User: The target is a Ner winged helix-turn-helix DNA-binding domain-containing protein from Erythrobacteraceae, and the binder is a nanobody. Where do they meet?
Target: MEQHDHIKWLLRTKGTSLSEIAKSLGLSPTGVTQVSKGRARSKRVENAIAEATGLKPSQLWPEKYPQHAETN
Starting nanobody: QVQLQESGGGLVQAGGSLRLSCATSTHLSSISIMAWFRQAPGKEREFVAVLFWSSGLTDYANSVKNRFTISRDNAKNTVYLQMNSLKPEDTAVYYCAAASSVSGTSQNDIADNWGQGTQVTVSS

In silico complex, binder last:
Amino acid sequence: MEQHDHIKWLLRTKGTSLSEIAKSLGLSPTGVTQVSKGRARSKRVENAIAEATGLKPSQLWPEKYPQHAETN
Amino acid sequence: QVQLQESGGGLVQAGGSLRLSCATSTHLSSISIMAWFRQAPGKEREFVAVLFWSSGLTDYANSVKNRFTISRDNAKNTVYLQMNSLKPEDTAVYYCAAASSVSGTSQNDIADNWGQGTQVTVSS
């Protein structure tokens, strides 16, 4: 999935990885990868990926988050 | 092989603005990522901004967020970096980078191609 590849690229530029995120959360790399691909939901994992990439979850998985930020 | 040419660097006073351009030698349809990096003397090269071609998603280093904007012009095969509210700490050589794929390789290459760089100097 193209978006999962973008997450991996961003994490690399910031000196980390999905495996590092999984380790820091005490979770399996497989489970974290499924969340990254948008195939599973976990607020914990989604927030960790978002924080590490510098993007909001709504930017990473727009189909899973309602549109909202335009009212600022 | 994609060749990248940066332009638009120069000397500017703090608080000023510059727009960098990165022209490509080939059609951008084969490129997945365009990004800007910078390197100040004695420091490691650091990420500045990225544009993911198909989604249009952009991201920025925290130090430049809300001051710099990456954009593109598909008709000109060109990517821009608009730099506003420049500070002396933004002084660096700015490099354009392109990648055709981000999947699966060993860690060593963030990009397939790099430009030669353009100097930006911000004076107080």

Model: The modelled site is mostly one helical face of the target, centred on Trp9 with Asp5, His6, Leu10, Thr13 and Lys14 around it, plus a loop at Gly54 and Leu55. The nanobody's Ile33, Ala35, Phe47, Val50, Phe52, Val102 and Ile110 all pack against Trp9. Its Leu57 meets Leu55, its Asp59 forms a salt bridge with Lys14, and its Lys65 side chain hydrogen-bonds to Gly54's backbone. Numbering simply runs along each chain. Poses and binding effects alike are computed by a model, not measured in a lab.

User: Take that start as the template. What do the CDR2 mutations Ser54→Arg and Leu57→Asn do together?

Model: Ser54 has no steady target contact, while Leu57 packs against the target's Leu55. The variant is expected to reduce affinity greatly, so the template stands. The model finds no reliable pose, leaving no new contacts to read. Polar Asn57 probably suits greasy Leu55 poorly, though Arg54 may share the blame.

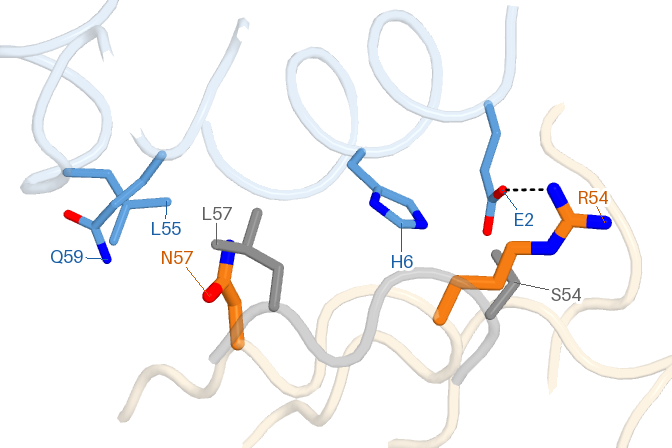
Leu57→Asn and Ser54→Arg near target Glu2, His6, Leu55 and Gln59; old side chains are gray, new ones orange and target residues blue. The close-ups each come from a single predicted structure, whose polar contacts are dashed; some don't hold up in repeat predictions, and the text doesn't count them.

User: In CDR3, what about Val102→Tyr with Ile110→Leu?

Model: Val102 packs on the target's Asp5 and Trp9. Ile110 packs on Trp9 and Thr13, and its backbone hydrogen-bonds to Trp9. This variant ranks higher, and both mutations join the template. Tyr102 now packs on Asp5, while Leu110 keeps its earlier contacts and adds Arg12. Elsewhere, the binder's Ser32 hydrogen-bonds to His6, Phe37 reaches Trp9 and Leu57 reaches Gln59. The broader contact may explain the gain, but the two mutations can't be separated.

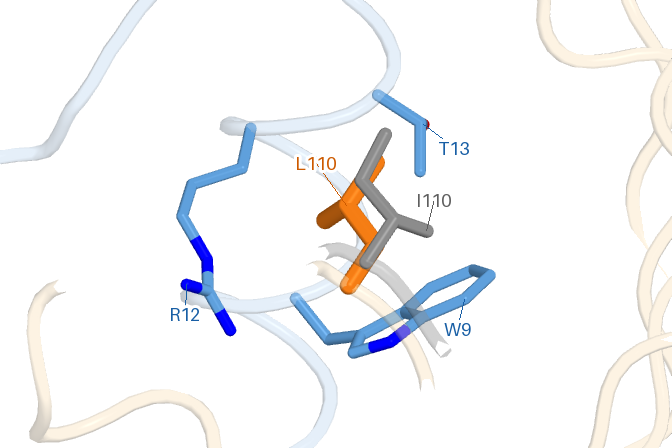
Ile110→Leu beside target Trp9, Arg12 and Thr13.

User: Next, two CDR2 mutations between similar greasy residues: Val50→Leu and Leu57→Ile?

Model: Val50 packs on Trp9, and Leu57 on Leu55 and Gln59. By the score, the variant is far inferior, and the template is kept. Its interface can't be modelled with confidence. Leu50 is bulkier than valine and may crowd Trp9, but the pairing leaves the cause open.

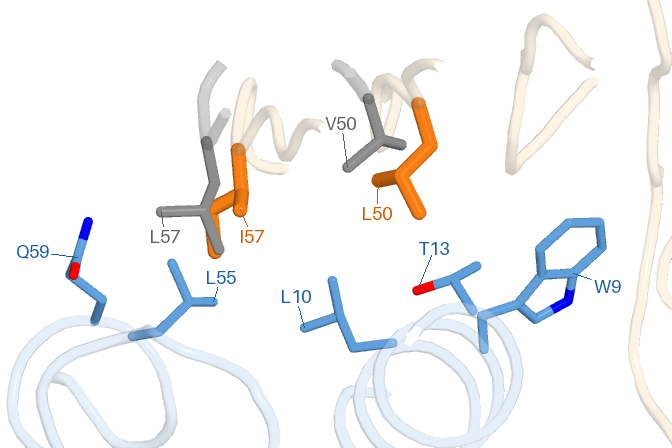
Leu57→Ile and Val50→Leu, with target Trp9, Leu10, Thr13, Leu55 and Gln59.

User: And Phe52→Ser with Ser54→Arg, also in CDR2?

Model: Phe52 packs on His6 and Leu10, and Ser54 hydrogen-bonds to Glu2. Together the mutations are predicted to be severely damaging; neither is adopted. No dependable placement emerges. Serine lacks phenylalanine's large aromatic surface, a plausible cause, although Arg54 could contribute.

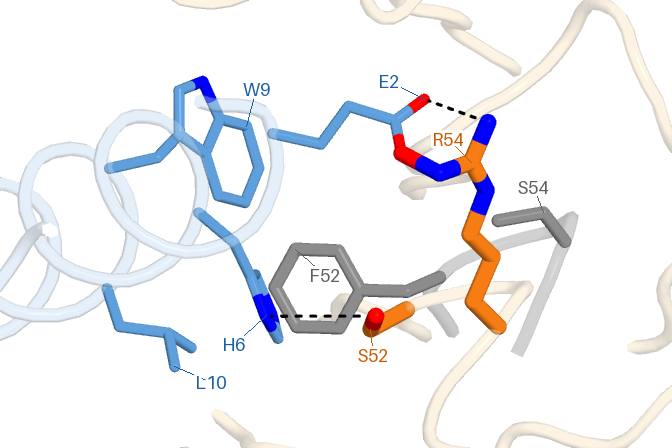
Phe52→Ser and Ser54→Arg near target Glu2, His6, Trp9 and Leu10.

User: Back in CDR3, how do Asn108→Arg and Asp109→Glu fare?

Model: Asn108 hydrogen-bonds to the target's Arg12 through its backbone; Asp109 has no steady contact. The pair is predicted to be tolerated, with affinity essentially unchanged, so the template stays as it was. Arg108 keeps the backbone bond and Glu109 only grazes Arg12. A bond made by the backbone can survive a change of side chain, which fits the neutral result.

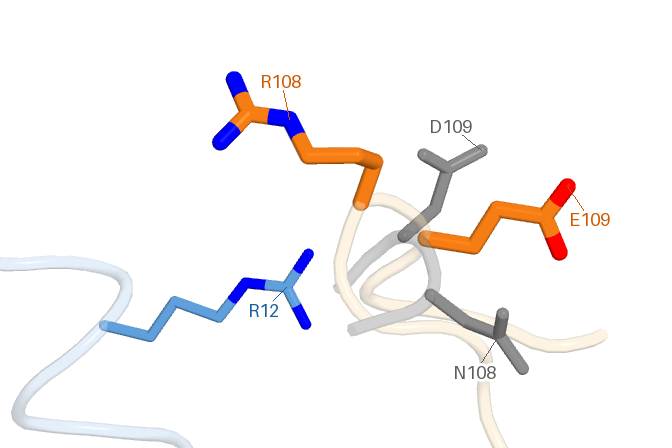
Asn108→Arg and Asp109→Glu beside target Arg12.

User: Consider a triple: Ile33→Thr in CDR1, with Gly104→Glu and Thr105→Asn in CDR3.

Model: Ile33 packs on His6 and Trp9, Gly104 lightly touches Arg12, and Thr105 has no steady contact. A large predicted loss follows, and the template is retained. The model offers no trustworthy interface. Thr33 is more polar than isoleucine and probably a poorer partner for Trp9, but the CDR3 mutations may matter too.

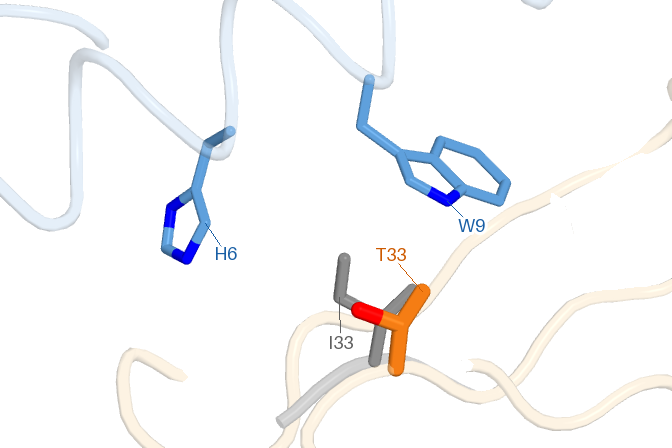
Ile33→Thr beside target His6 and Trp9.

User: What if Asp59→Leu in CDR2 is combined with Asp109→Glu in CDR3?

Model: Asp59 packs on Leu10 and Leu55 and forms the salt bridge with Lys14. Asp109 has no steady contact. This variant ranks far lower, leaving the template unchanged, and its pose is unreliable. Leucine has no charge to pair with Lys14, the likeliest reason, since Asp109→Glu was tolerated beside Arg108.

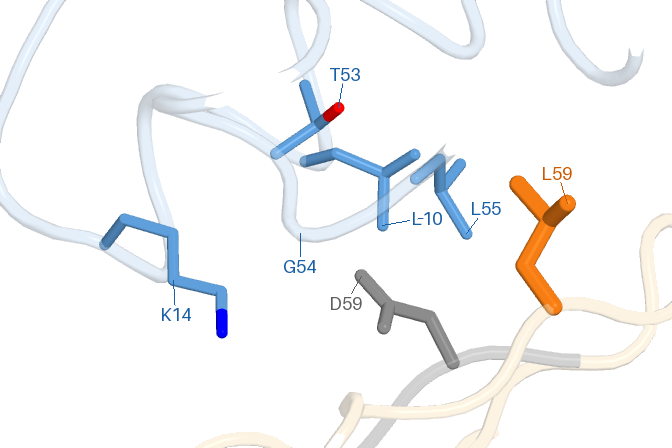
Asp59→Leu near target Leu10, Lys14, Thr53, Gly54 and Leu55.

User: Does tryptophan behave differently, in Asp59→Trp with Leu110→Trp?

Model: Asp59 has the contacts just described. Leu110 packs on Trp9, Arg12 and Thr13, with its backbone bonded to Trp9. Affinity is expected to fall sharply, and the template holds. Again, no binding pose can be trusted. Trp59 loses the negative charge and adds bulk, but Trp110 is equally bulky, so the blame can't be divided.

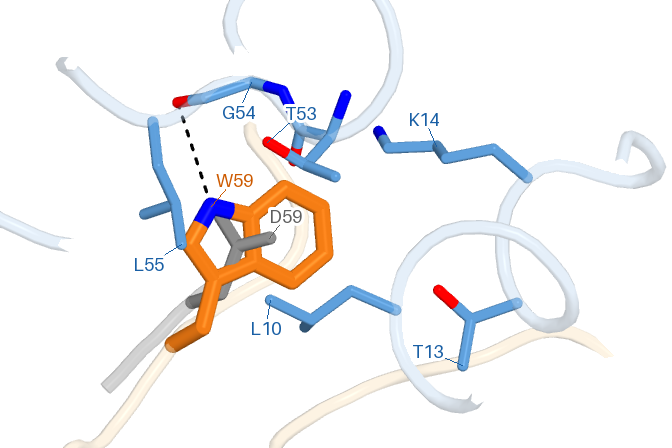
Asp59→Trp near target Leu10, Thr13, Lys14, Thr53, Gly54 and Leu55.

User: How about Asp59→Tyr, together with Ala99→Leu and Asn108→Ala in CDR3?

Model: Asp59 still holds Lys14, Ala99 has no steady contact, and Asn108 uses its backbone to bond Arg12. The triple is far inferior by the score and is not carried forward. Its modelled placement is too uncertain to interpret. Tyrosine's hydroxyl is polar but normally uncharged, so it can't replace the salt bridge; the other two mutations remain possible contributors.

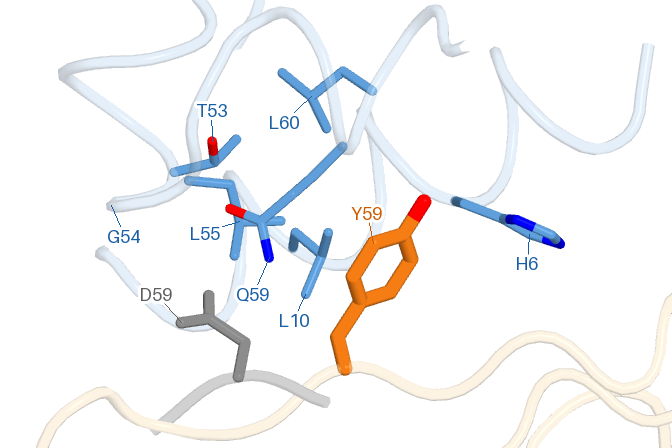
Asp59→Tyr near target His6, Leu10, Thr53, Gly54, Leu55, Gln59 and Leu60.

User: Now Leu57→Glu in CDR2 and Ser106→Val in CDR3?

Model: Leu57 packs on Leu55 and Gln59, while Ser106 hydrogen-bonds to Arg12 through its backbone. The outcome is a large predicted loss, so the template remains. The model can't place this variant confidently. A charged Glu57 is probably a poor match for Leu55, though Val106 isn't cleared.

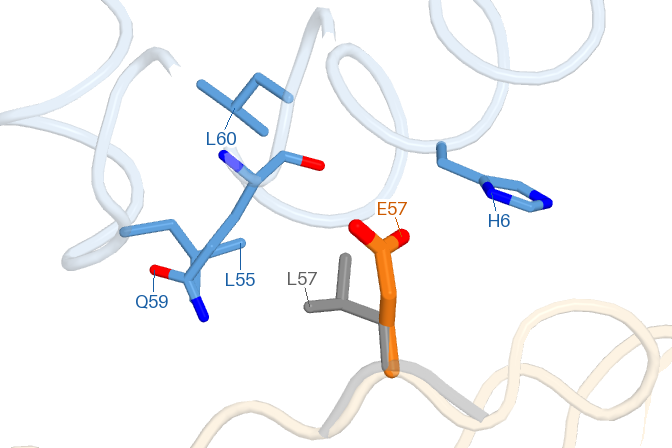
Leu57→Glu, laid onto the earlier design's pose, near target His6, Leu55, Gln59 and Leu60.

User: Try Ser32→Pro in CDR1 with Ser100→Thr and Ser103→Pro in CDR3.

Model: Ser32 hydrogen-bonds to His6; Ser100 and Ser103 have no steady contacts. The combination is predicted to be advantageous, and all three mutations enter the template. Pro32 loses the His6 bond, Thr100 stays without a steady contact, and Pro103 packs on Trp9. Leu57 also gives up Gln59. Proline's nonpolar ring may suit Trp9, but the gain belongs to the trio.

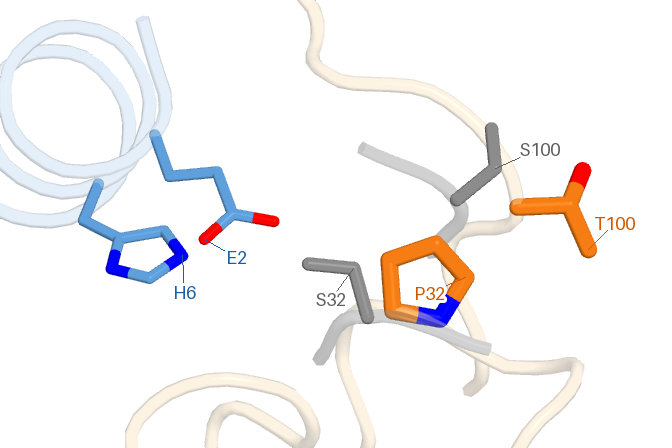
Ser32→Pro and Ser100→Thr near target Glu2 and His6.

User: On that template, what happens with Thr58→Ser in CDR2 and Pro103→Gly in CDR3?

Model: Thr58 grazes Leu55, and Pro103 packs on Trp9. Predicted affinity is practically level, so neither mutation is taken up. Ser58 still grazes Leu55, whereas Gly103 has no steady contact. The proline's touch on Trp9 therefore seems dispensable, at least alongside Ser58.

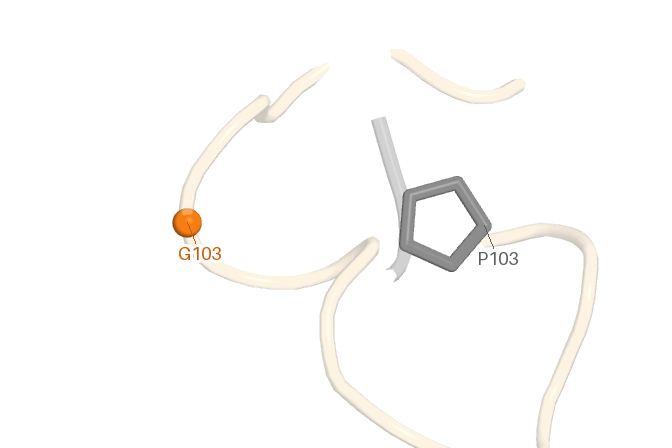
Pro103→Gly, with the old binder laid onto the new pose; no target residue lies close enough to be drawn.

User: And Asn108→Arg with Asp109→Glu on this template?

Model: Here Asn108 and Asp109 each make only slight contact with Arg12. The variant is superior by the score, and both mutations are carried forward. Arg108's backbone now hydrogen-bonds to Arg12, while Glu109 still just grazes it. Leu57 regains Gln59, and Tyr102 packs on Arg12. These added contacts may account for the gain, but they don't show why the same pair was neutral before.

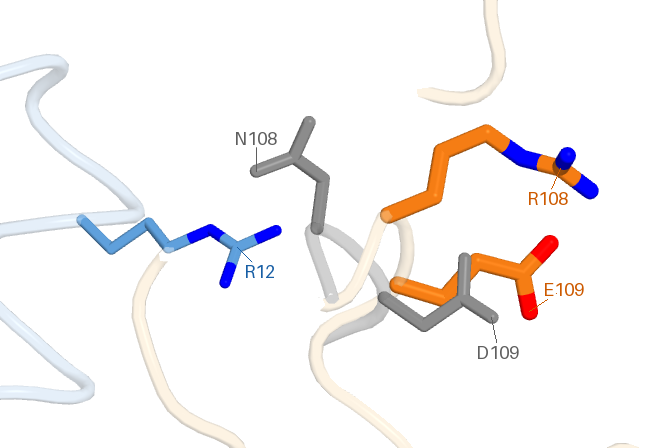
Asn108→Arg and Asp109→Glu beside target Arg12, on the later template.

User: What of Leu57→Ile in CDR2 with Gln107→Arg in CDR3?

Model: Leu57 packs on Leu55 and Gln59; Gln107 hydrogen-bonds to Arg12 through its backbone. Together they are expected to reduce affinity, and the template doesn't change. Ile57 and Arg107 keep those contacts, but Tyr102 loses Arg12. That loss may contribute; otherwise the contacts explain little.

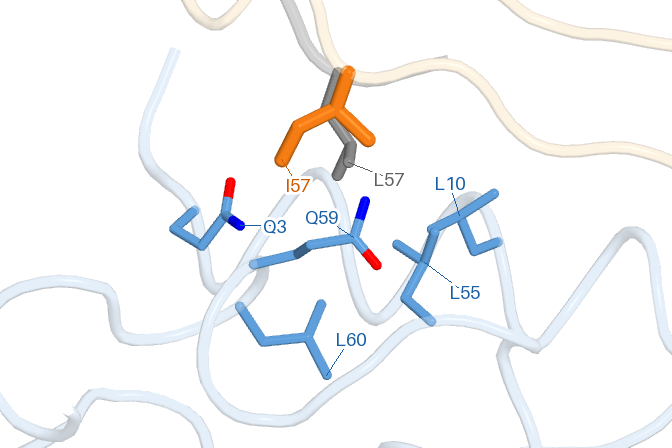
Leu57→Ile near target Gln3, Leu10, Leu55, Gln59 and Leu60.

User: Three CDR2 mutations next: Phe52→Val, Trp53→Val and Leu57→Ile?

Model: Phe52 packs on His6 and Leu10, Leu57 on Leu55 and Gln59, and Trp53 has no steady contact. The variant is predicted to be highly damaging, and the template survives intact. No pose is reliable enough to describe. Val52 is smaller and not aromatic, so it probably covers His6 and Leu10 less well, but three mutations are entangled.

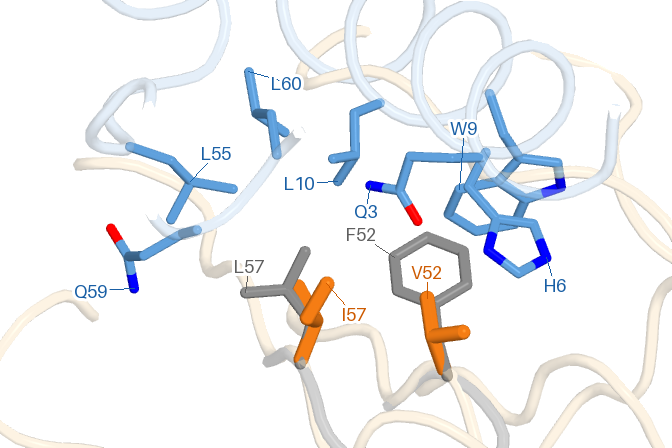
Leu57→Ile and Phe52→Val, laid onto the earlier design's pose, near target Gln3, His6, Trp9, Leu10, Leu55, Gln59 and Leu60.

User: And with Trp53 left alone, just Phe52→Val and Leu57→Ile?

Model: The same contacts by Phe52 and Leu57 are at stake. This variant also ranks far lower, so the template is kept. Its interface is again unresolved. Changing Trp53 is thus not needed for the large loss. Losing phenylalanine's aromatic bulk is a likely cause, since Leu57→Ile beside Arg107 brought a milder loss.

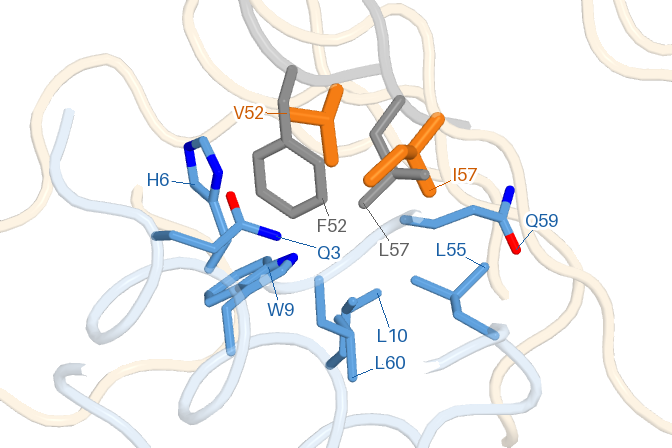
Leu57→Ile and Phe52→Val near target Gln3, His6, Trp9, Leu10, Leu55, Gln59 and Leu60.

User: Which design is best overall, then?

Model: The template as it now stands: the start plus Ser32→Pro, Ser100→Thr, Val102→Tyr, Ser103→Pro, Asn108→Arg, Asp109→Glu and Ile110→Leu. It ranks far higher than the start, with moderate confidence in its modelled interface.
Best design: QVQLQESGGGLVQAGGSLRLSCATSTHLSSIPIMAWFRQAPGKEREFVAVLFWSSGLTDYANSVKNRFTISRDNAKNTVYLQMNSLKPEDTAVYYCAAATSYPGTSQRELADNWGQGTQVTVSS

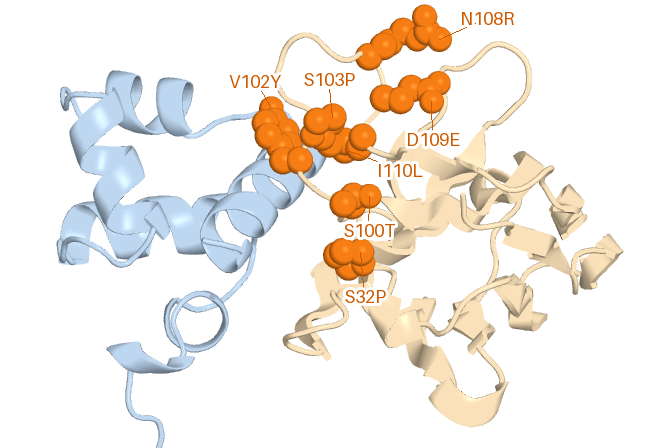
The whole complex, with the target pale blue, the binder pale orange and the side chains changed from the start shown as orange spheres.

User: What does this target want from a binder?

Model: The predictions favor a greasy, well-fitted pocket around the target's Trp9, built here by Ile33, Ala35, Phe37, Phe47, Val50 and Leu110. Polar Thr33 and bulkier Leu50 or Trp110 appeared only in damaging combinations, so caution there is sensible but unproven.

Position 52 favors a large aromatic side chain against His6 and Leu10; serine and valine both came with large losses. Position 57 favors leucine against Leu55 and Gln59. Asparagine, glutamate and even isoleucine accompanied losses, always with partner mutations. Position 59 favors aspartate, which pairs with Lys14: leucine, tryptophan and tyrosine all lack its charge, and every variant carrying one fell sharply. At position 54, keep the small serine that can bond Glu2; arginine appeared only in poor variants.

In CDR3, Tyr102 suits the stretch from Asp5 to Arg12, and Leu110 suits Trp9, though they arrived together. Backbone bonds from Gly104, Gln107 and Arg108 hold Arg12, so the loop's shape probably matters as well as its side chains. Arg108 with Glu109 is favored only on the later template, a reminder to retest neutral mutations when the background changes.